Client: Here is the target, a haem-binding uptake Tiki superfamily ChaN domain-containing protein from Brevundimonas: MFGSLLALALAQTVCAAPPGVSDLLDRNPRIVVVGETHGTAETPAAFARIVCEAAARGPVTVALELPQPMQPQLDAFLAADSETEARAALDGTWFMNPRIDDGRTSRAMLDMMQVVRRLRVERRDVAIVAFQPGSQRPREFPQSYYELDMGYLLSRAAIDRPQARVFALVGNIHAGKKENANFPGLGLPAAAHLPADETVTLYVAQQGGDAWNCTSDCGVHPVPARYDAEARGLVLGGYGDGAYDGVLALGPSTASPPVTRQATD

And here is the starting nanobody: QVQLVESGGGLVQPGGSLRLSCAASRSISSGSVVGWYRQAPGKERESVASHMSGTPAYYADSVKGRFTISRDNAKNTVYLQMNSLKPEDTAVYYCTTGSMDLLELSWGQGTQVTVSS

The predicted pose of the binder on its target:
């Protein structure tokens, strides 16, 4: 009993991934795709904790829904020895563009990236890759081709570091394994192009609260309560008519605005 | 909580044209997906067209080349131009807006289109 008190204190100061994540990591999947509602504080924070636990087990590649042209700046971010130096590596990038308001450039996303950088400073084998197709594209580029390209880039992340396990954070529509009838023209989502037997896709549950997004105007908007608001942790098993391999319940969400916005805005 | 109201439906002869309008009660951001669905009697609802800025519009194979989706964000309005109408196009047409991020669509009440001699 009393040795447990010291162990509990150590667990509180180290990676504390959501309940059920250790069971996922014990299965050692090649690729884990976490589908989020953009613009929340809880999902990037939980993703950082998952990566933190995974990095204790072996090499990790973190794949982020950021434009490929940012890759040199992400490499510089990861190589930086301080938060301030890392933050400066992003200056002038898409991430710091104040016109990008869709929740992928949030404070919480930056904080998650700083956790990954600190893991590298602590000598964990981690990398960050951008897998959003970001090259100049012809106007009217079909969404289904975009999904295929995202899937290709995720596959490349796995091939380029074959000893590492890939953990991807992406909008939930891209993490699905099936076409979504509400969004025809998407075709197969990005994750559906990955080897099914090597990939686990997770749906971050919508349990109410708020997110930063542009459903009407850009700002703070409610998140639907479509899942038991008291559920917590990872439950493996099909969700969304088999579109996802598991559900990650983090509770009602809090909006996380873009890093370029003031806290009160 | 966006409310959508369709208009412009009616009776038209085969080969005719109609333009459907969908008025939104709130602004439709450029990042929103807009769309049109239809449901014929005794059939399941099907997608007709959808669009998000920066990508080509999607059209069902049965309407491709005949129907055009567009939007006027200043008027909070979505349009469906329907040309070369066929009896098989007879249905209730529904306007939608939504976010792939939330995996949800808002729906209008629908407008009847009847293509008949």

Where do they meet?

Consultant: Mostly on target loops. CDR2 lies along target E140 to P142 and P184 to G185, while CDR3 reaches target T37, H38, N172, I173 and F183. CDR1 meets target C214 to S216, and framework Y37 hydrogen-bonds to the backbone of target A181 and N182. Numbering is sequential along each chain, not by an antibody scheme. All structures and shifts in binding here are predictions, not measurements.

Client: What does T55S+P56A do? Binder T55 only grazes target E140, F141 and Q143, while P56 rests against target E140 to P142.

Consultant: Predicted affinity rises, and this mutant becomes the working design. S55 hydrogen-bonds to target Q143, and A56 forms a backbone hydrogen bond with target F141. Proline has no backbone NH, so replacing it may permit that pairing, though either change could supply the gain.

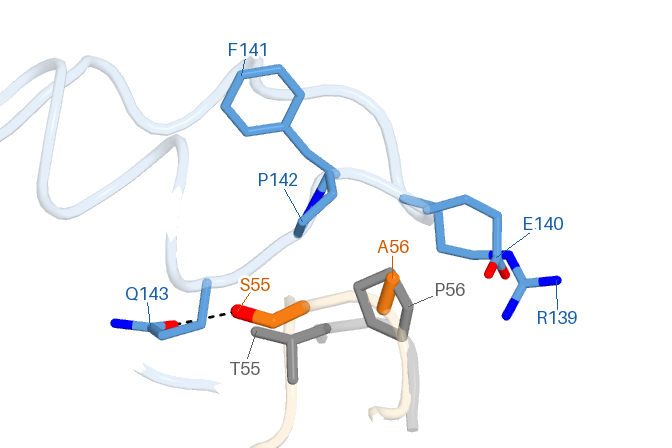
P56A and T55S beside target R139 to Q143, with old side chains gray, new ones orange and target residues blue. Dashes in these pictures mark polar contacts in a single prediction; the text counts only contacts that most of the models share.

Client: And M52F+L105V? Binder M52 touches target Q143, and L105 touches target N182 and F183.

Consultant: The pair is predicted to stabilize the complex, and both are kept. F52 retains target Q143 and also reaches F183, G185 and L186, while V105 keeps the leucine's partners. Binder S50 and M100 gain hydrogen bonds to the backbone of target P184 and I173, respectively. The ring plausibly fills a largely nonpolar hollow, although its effect is not isolated.

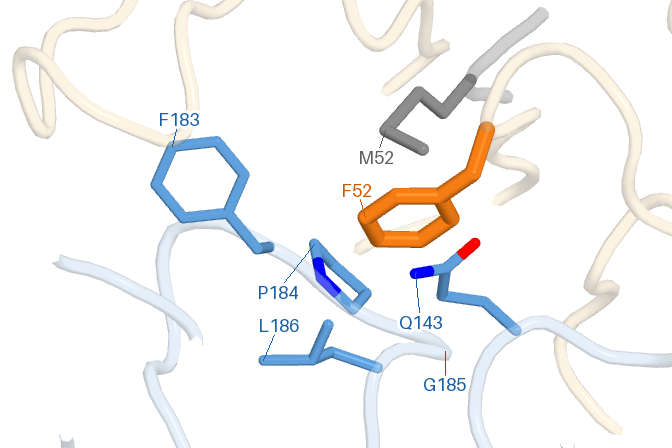
M52F with target Q143 and F183 to L186.

Client: What about F52M+M100L+V105L? Binder F52 and V105 have the partners just described, and M100 lies against target I173 and F183.

Consultant: Predicted affinity falls sharply, so the working design stands. M52 misses target F183, L100 keeps both neighbours but loses the backbone bond to target I173, and binder S50 loses its bond too. Undoing the previous pair probably explains part of this, and branched leucine may fit position 100 less well than flexible methionine.

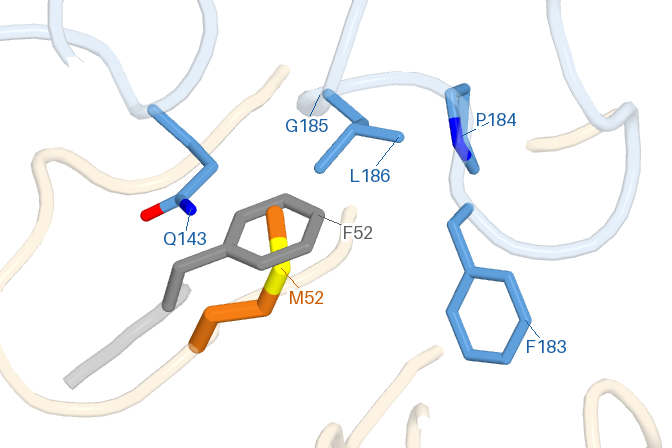
F52M with target Q143 and F183 to L186.

Client: How does S30V+M100Y+L103K fare? Binder S30 has almost no contact, M100 meets target I173 and F183, and L103 sits against target N172, I173 and Y203.

Consultant: It is predicted to be very harmful and is dropped. No reliable bound arrangement emerges, so the new contacts are unknown. A bulky tyrosine or a charged lysine might disrupt this mostly hydrophobic patch.

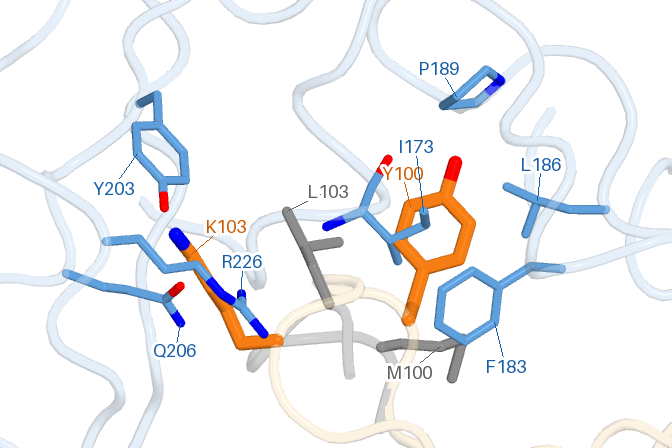
M100Y and L103K laid onto the earlier design's pose, near target I173, F183 and Y203.

Client: And G31I+S32D+L102M? Binder G31 and S32 have no consistent partners. L102 touches target T37, and its backbone hydrogen-bonds to target Q206 and R226.

Consultant: This mutant is predicted to be helpful, and all three changes join the working design. M102 now leans on target P224, while I31 and D32 still lack lasting contacts. Binder S30 and M100 gain hydrogen bonds to the backbone of target C214 and N172, respectively, though binder L103 leaves target N172 and I173. The loops may settle differently, but the contacts single out no cause.

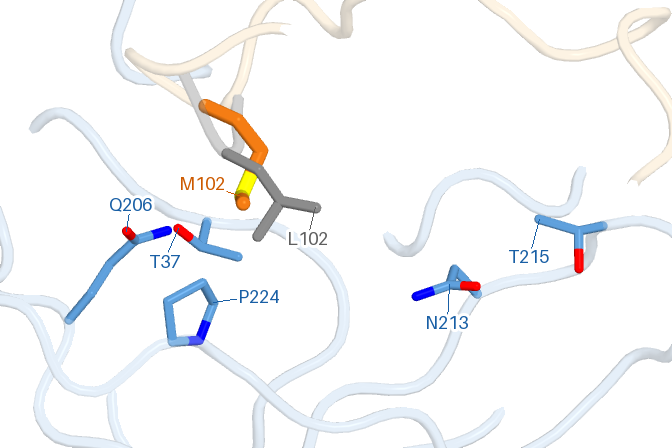
L102M among target T37, Q206 and P224.

Client: What happens with F52L+S55N+A56G? Binder F52 spans target Q143, F183, G185 and L186. S55 bonds to target Q143, and A56 touches target E140 while pairing with the backbone on either side.

Consultant: The complex is predicted to be strongly destabilized, and nothing is kept. L52 reaches only target Q143. N55 and G56 preserve their predecessors' hydrogen bonds, though glycine gives up target E140. Losing the ring's broad contact seems the likeliest cause.

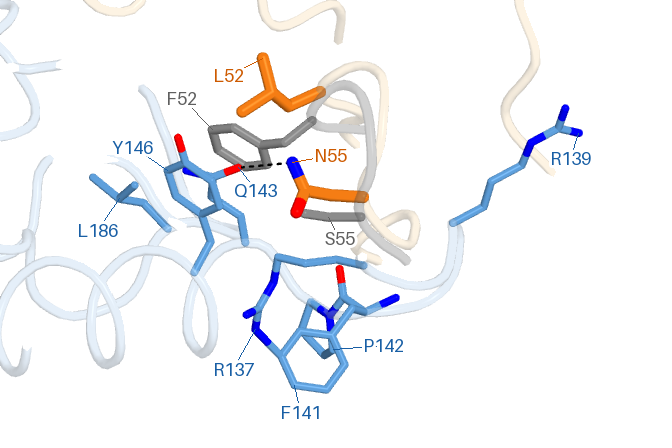
S55N and F52L near target P142, Q143 and L186.

Client: How about S30K+L103I? Binder S30 bonds to the backbone of target C214. L103 contacts target Y203 and Y244, and its backbone bonds to target N182.

Consultant: Predicted affinity is about level, so the working design stays. K30 touches target C214 and C218, bonds to the backbone of target R99 and forms a salt bridge with the target's D101. I103 keeps the leucine's contacts and adds target I173. Why these additions bring no gain is unclear, though an exposed salt bridge often barely repays the cost of shedding water.

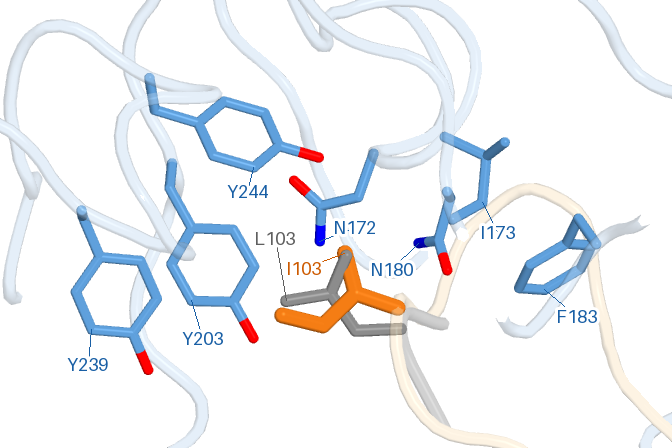
L103I among target I173, Y203 and Y244.

Client: And F52S+M102Q? Binder F52 bridges target Q143 and the F183 loop, and M102 rests on target P224.

Consultant: Predicted affinity drops steeply, and both are discarded. S52 scarcely reaches target Q143. Q102 loses target P224, although its backbone bonds to target N172. Each change trades a nonpolar contact for a polar side chain, so both may contribute.

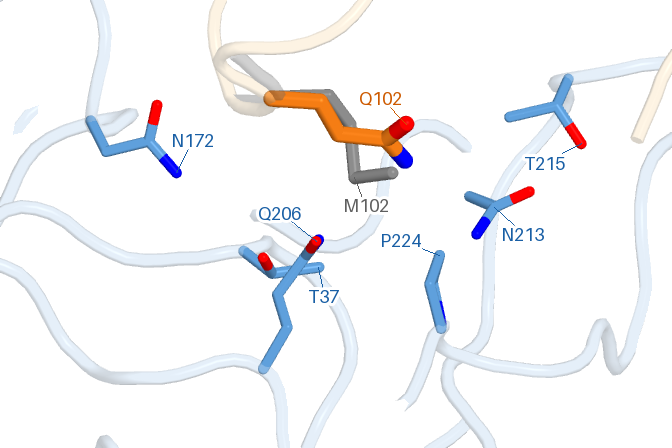
M102Q with target T37, N172 and P224.

Client: What of S27D+F52L? Binder S27 touches target S216, and F52 occupies the same hollow.

Consultant: This pair is predicted to destabilize the complex greatly and is left out. D27 only brushes target T215 and S216, and L52 again loses target F183, G185 and L186. Seeing that loss with different accompanying changes suggests that hydrophobicity alone is insufficient at 52, and that the ring's size and shape matter.

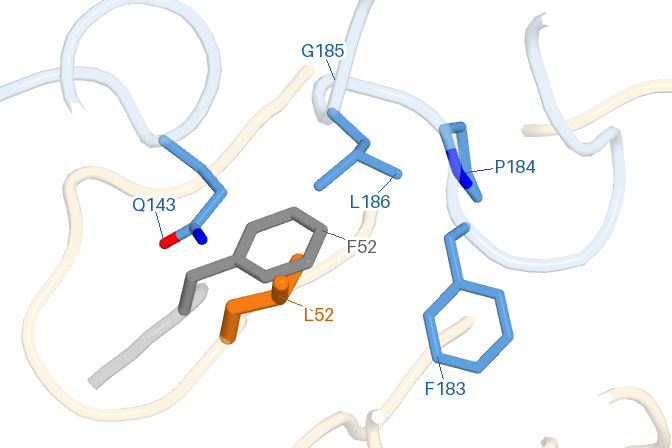
F52L with target Q143 and F183 to L186.

Client: What does A56I+D101K+M102F do? Binder A56 lies along target R139 to F141, and M102 meets target P224. Binder D101 nestles against target T37 and H38, hydrogen-bonding to both and to N172.

Consultant: It is predicted to be severely harmful, so the working design is unchanged. The mutant has no dependable placement on the target. Larger side chains could crowd 56 or 102, and lysine cannot accept a hydrogen bond from the backbone of target H38 as aspartate can, but these remain guesses.

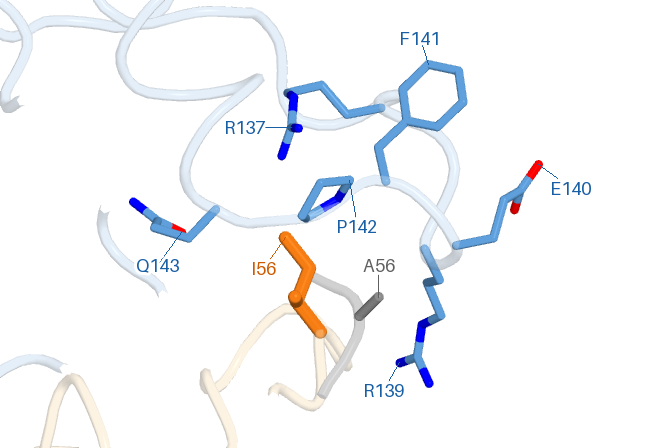
A56I laid onto the earlier design's pose, beside target R139 to Q143.

Client: And F52K+D101K? Binder F52 covers the target's F183 loop, and binder D101 sits by target T37, H38 and N172.

Consultant: Predicted affinity falls a long way, and neither is retained. Again the binding geometry is too uncertain to read contacts from. Burying a charge beside target F183 and L186 is probably costly, and D101K, shared with the previous mutant, is also suspect.

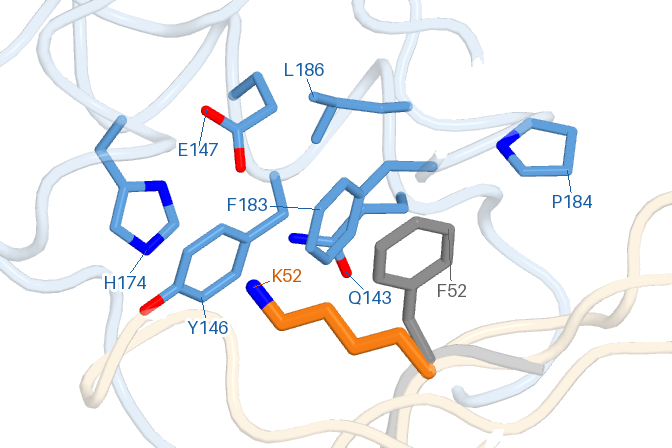
F52K laid onto the earlier design's pose, near target Q143, F183 and L186.

Client: How does S55T+D101N fare? Binder S55 touches target P142 and hydrogen-bonds to target Q143, while the side chain of binder D101 bonds to the backbone of target H38.

Consultant: It is predicted to be harmful and is not adopted. T55 keeps both neighbours but loses the hydrogen bond. N101 still bonds to target H38 and N172 and adds contact with target G171, but its backbone bond to target T37 disappears. Either missing bond could explain the decline, conservative as both changes look.

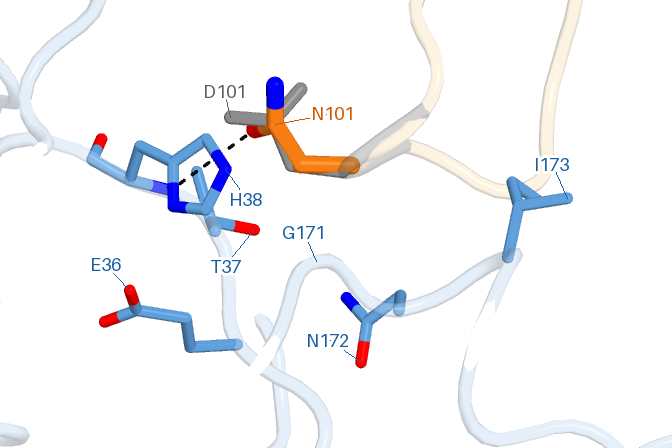
D101N among target T37, H38, G171 and N172.

Client: What about S99M+D101H+L103Y? Binder S99 skims target I173 and F183, D101 bonds to target T37, H38 and N172, and L103 lies against target Y203 and Y244.

Consultant: The combination is predicted to be harmless but no improvement, so it is not carried forward. M99 remains peripheral, and H101 preserves the aspartate's hydrogen-bond partners. Y103 keeps both target tyrosines, its backbone bond moving from target N182 to N172. This suggests that hydrogen bonding matters more than negative charge at 101, although the changes could offset one another.

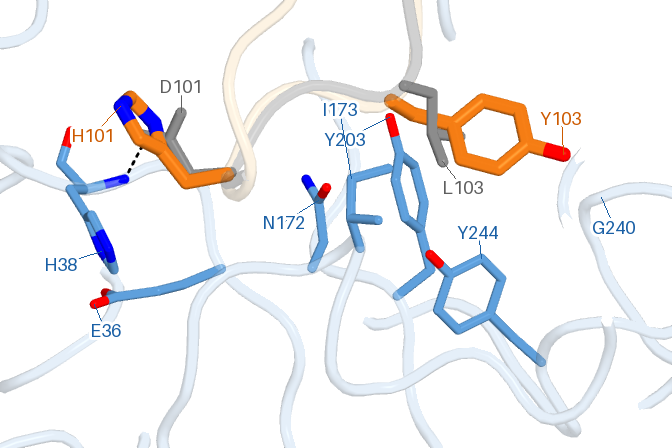
D101H and L103Y with target H38, N172, Y203 and Y244.

Client: And Y58Q+S99L? Binder Y58 lies over target P184 and G185, and S99 is only marginally in contact with target I173 and F183.

Consultant: Predicted affinity falls, and the working design stands. Q58 retains only target G185, L99 still makes just glancing contacts, and binder Y37 loses its bond to target N182. Aromatic rings stack well against proline, so losing target P184 is a plausible cause.

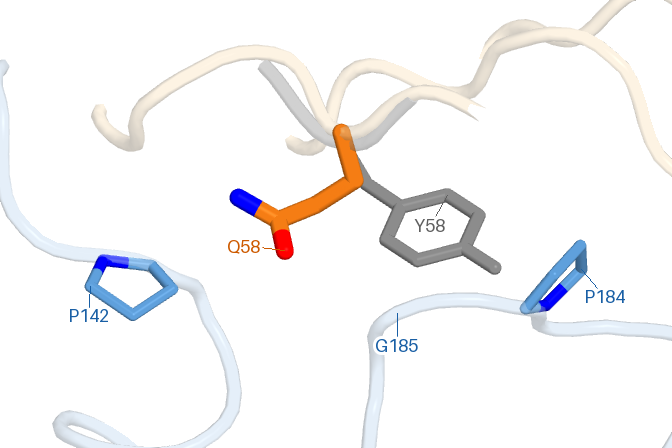
Y58Q near target P142, P184 and G185.

Client: Which design is best overall?

Consultant: The one carrying G31I+S32D+M52F+T55S+P56A+L102M+L105V. Its predicted affinity is far above the starting nanobody's, and its interface is modelled with confidence.

Its sequence is: QVQLVESGGGLVQPGGSLRLSCAASRSISSIDVVGWYRQAPGKERESVASHFSGSAAYYADSVKGRFTISRDNAKNTVYLQMNSLKPEDTAVYYCTTGSMDMLEVSWGQGTQVTVSS

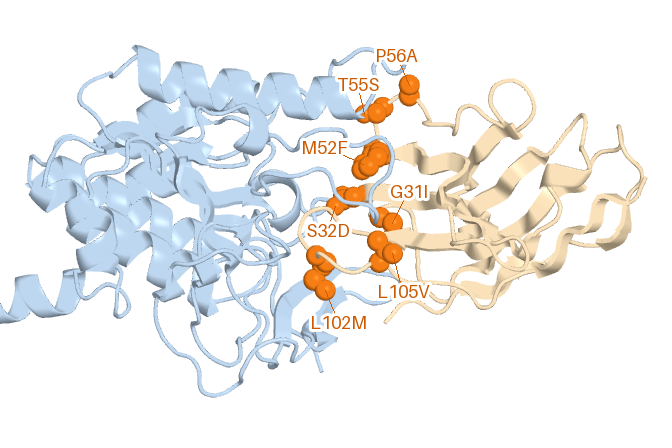
The whole final complex, with the target pale blue, the binder pale orange and side chains that differ from the start as orange spheres.

Client: So what does this target want from a binder?

Consultant: The predictions favor nonpolar cover for the target's F183 to L186 loop: phenylalanine at binder 52 and tyrosine at 58, supported by Y37, M100 and V105. Along target R139 to Q143, they favor small residues, with serine at binder 55 and alanine offering a free backbone NH at 56. In CDR3 they favor methionine at 100 and 102, and a residue at 101 that preserves the bonds to target T37, H38 and N172. Binder 103 appears to accept leucine, isoleucine or tyrosine.

They disfavor giving up the rings at binder 52 or 58, and placing lysine at 52, 101 or 103. Every mutant combines changes, so these preferences are inferences, with the ring at 52 the most consistently supported.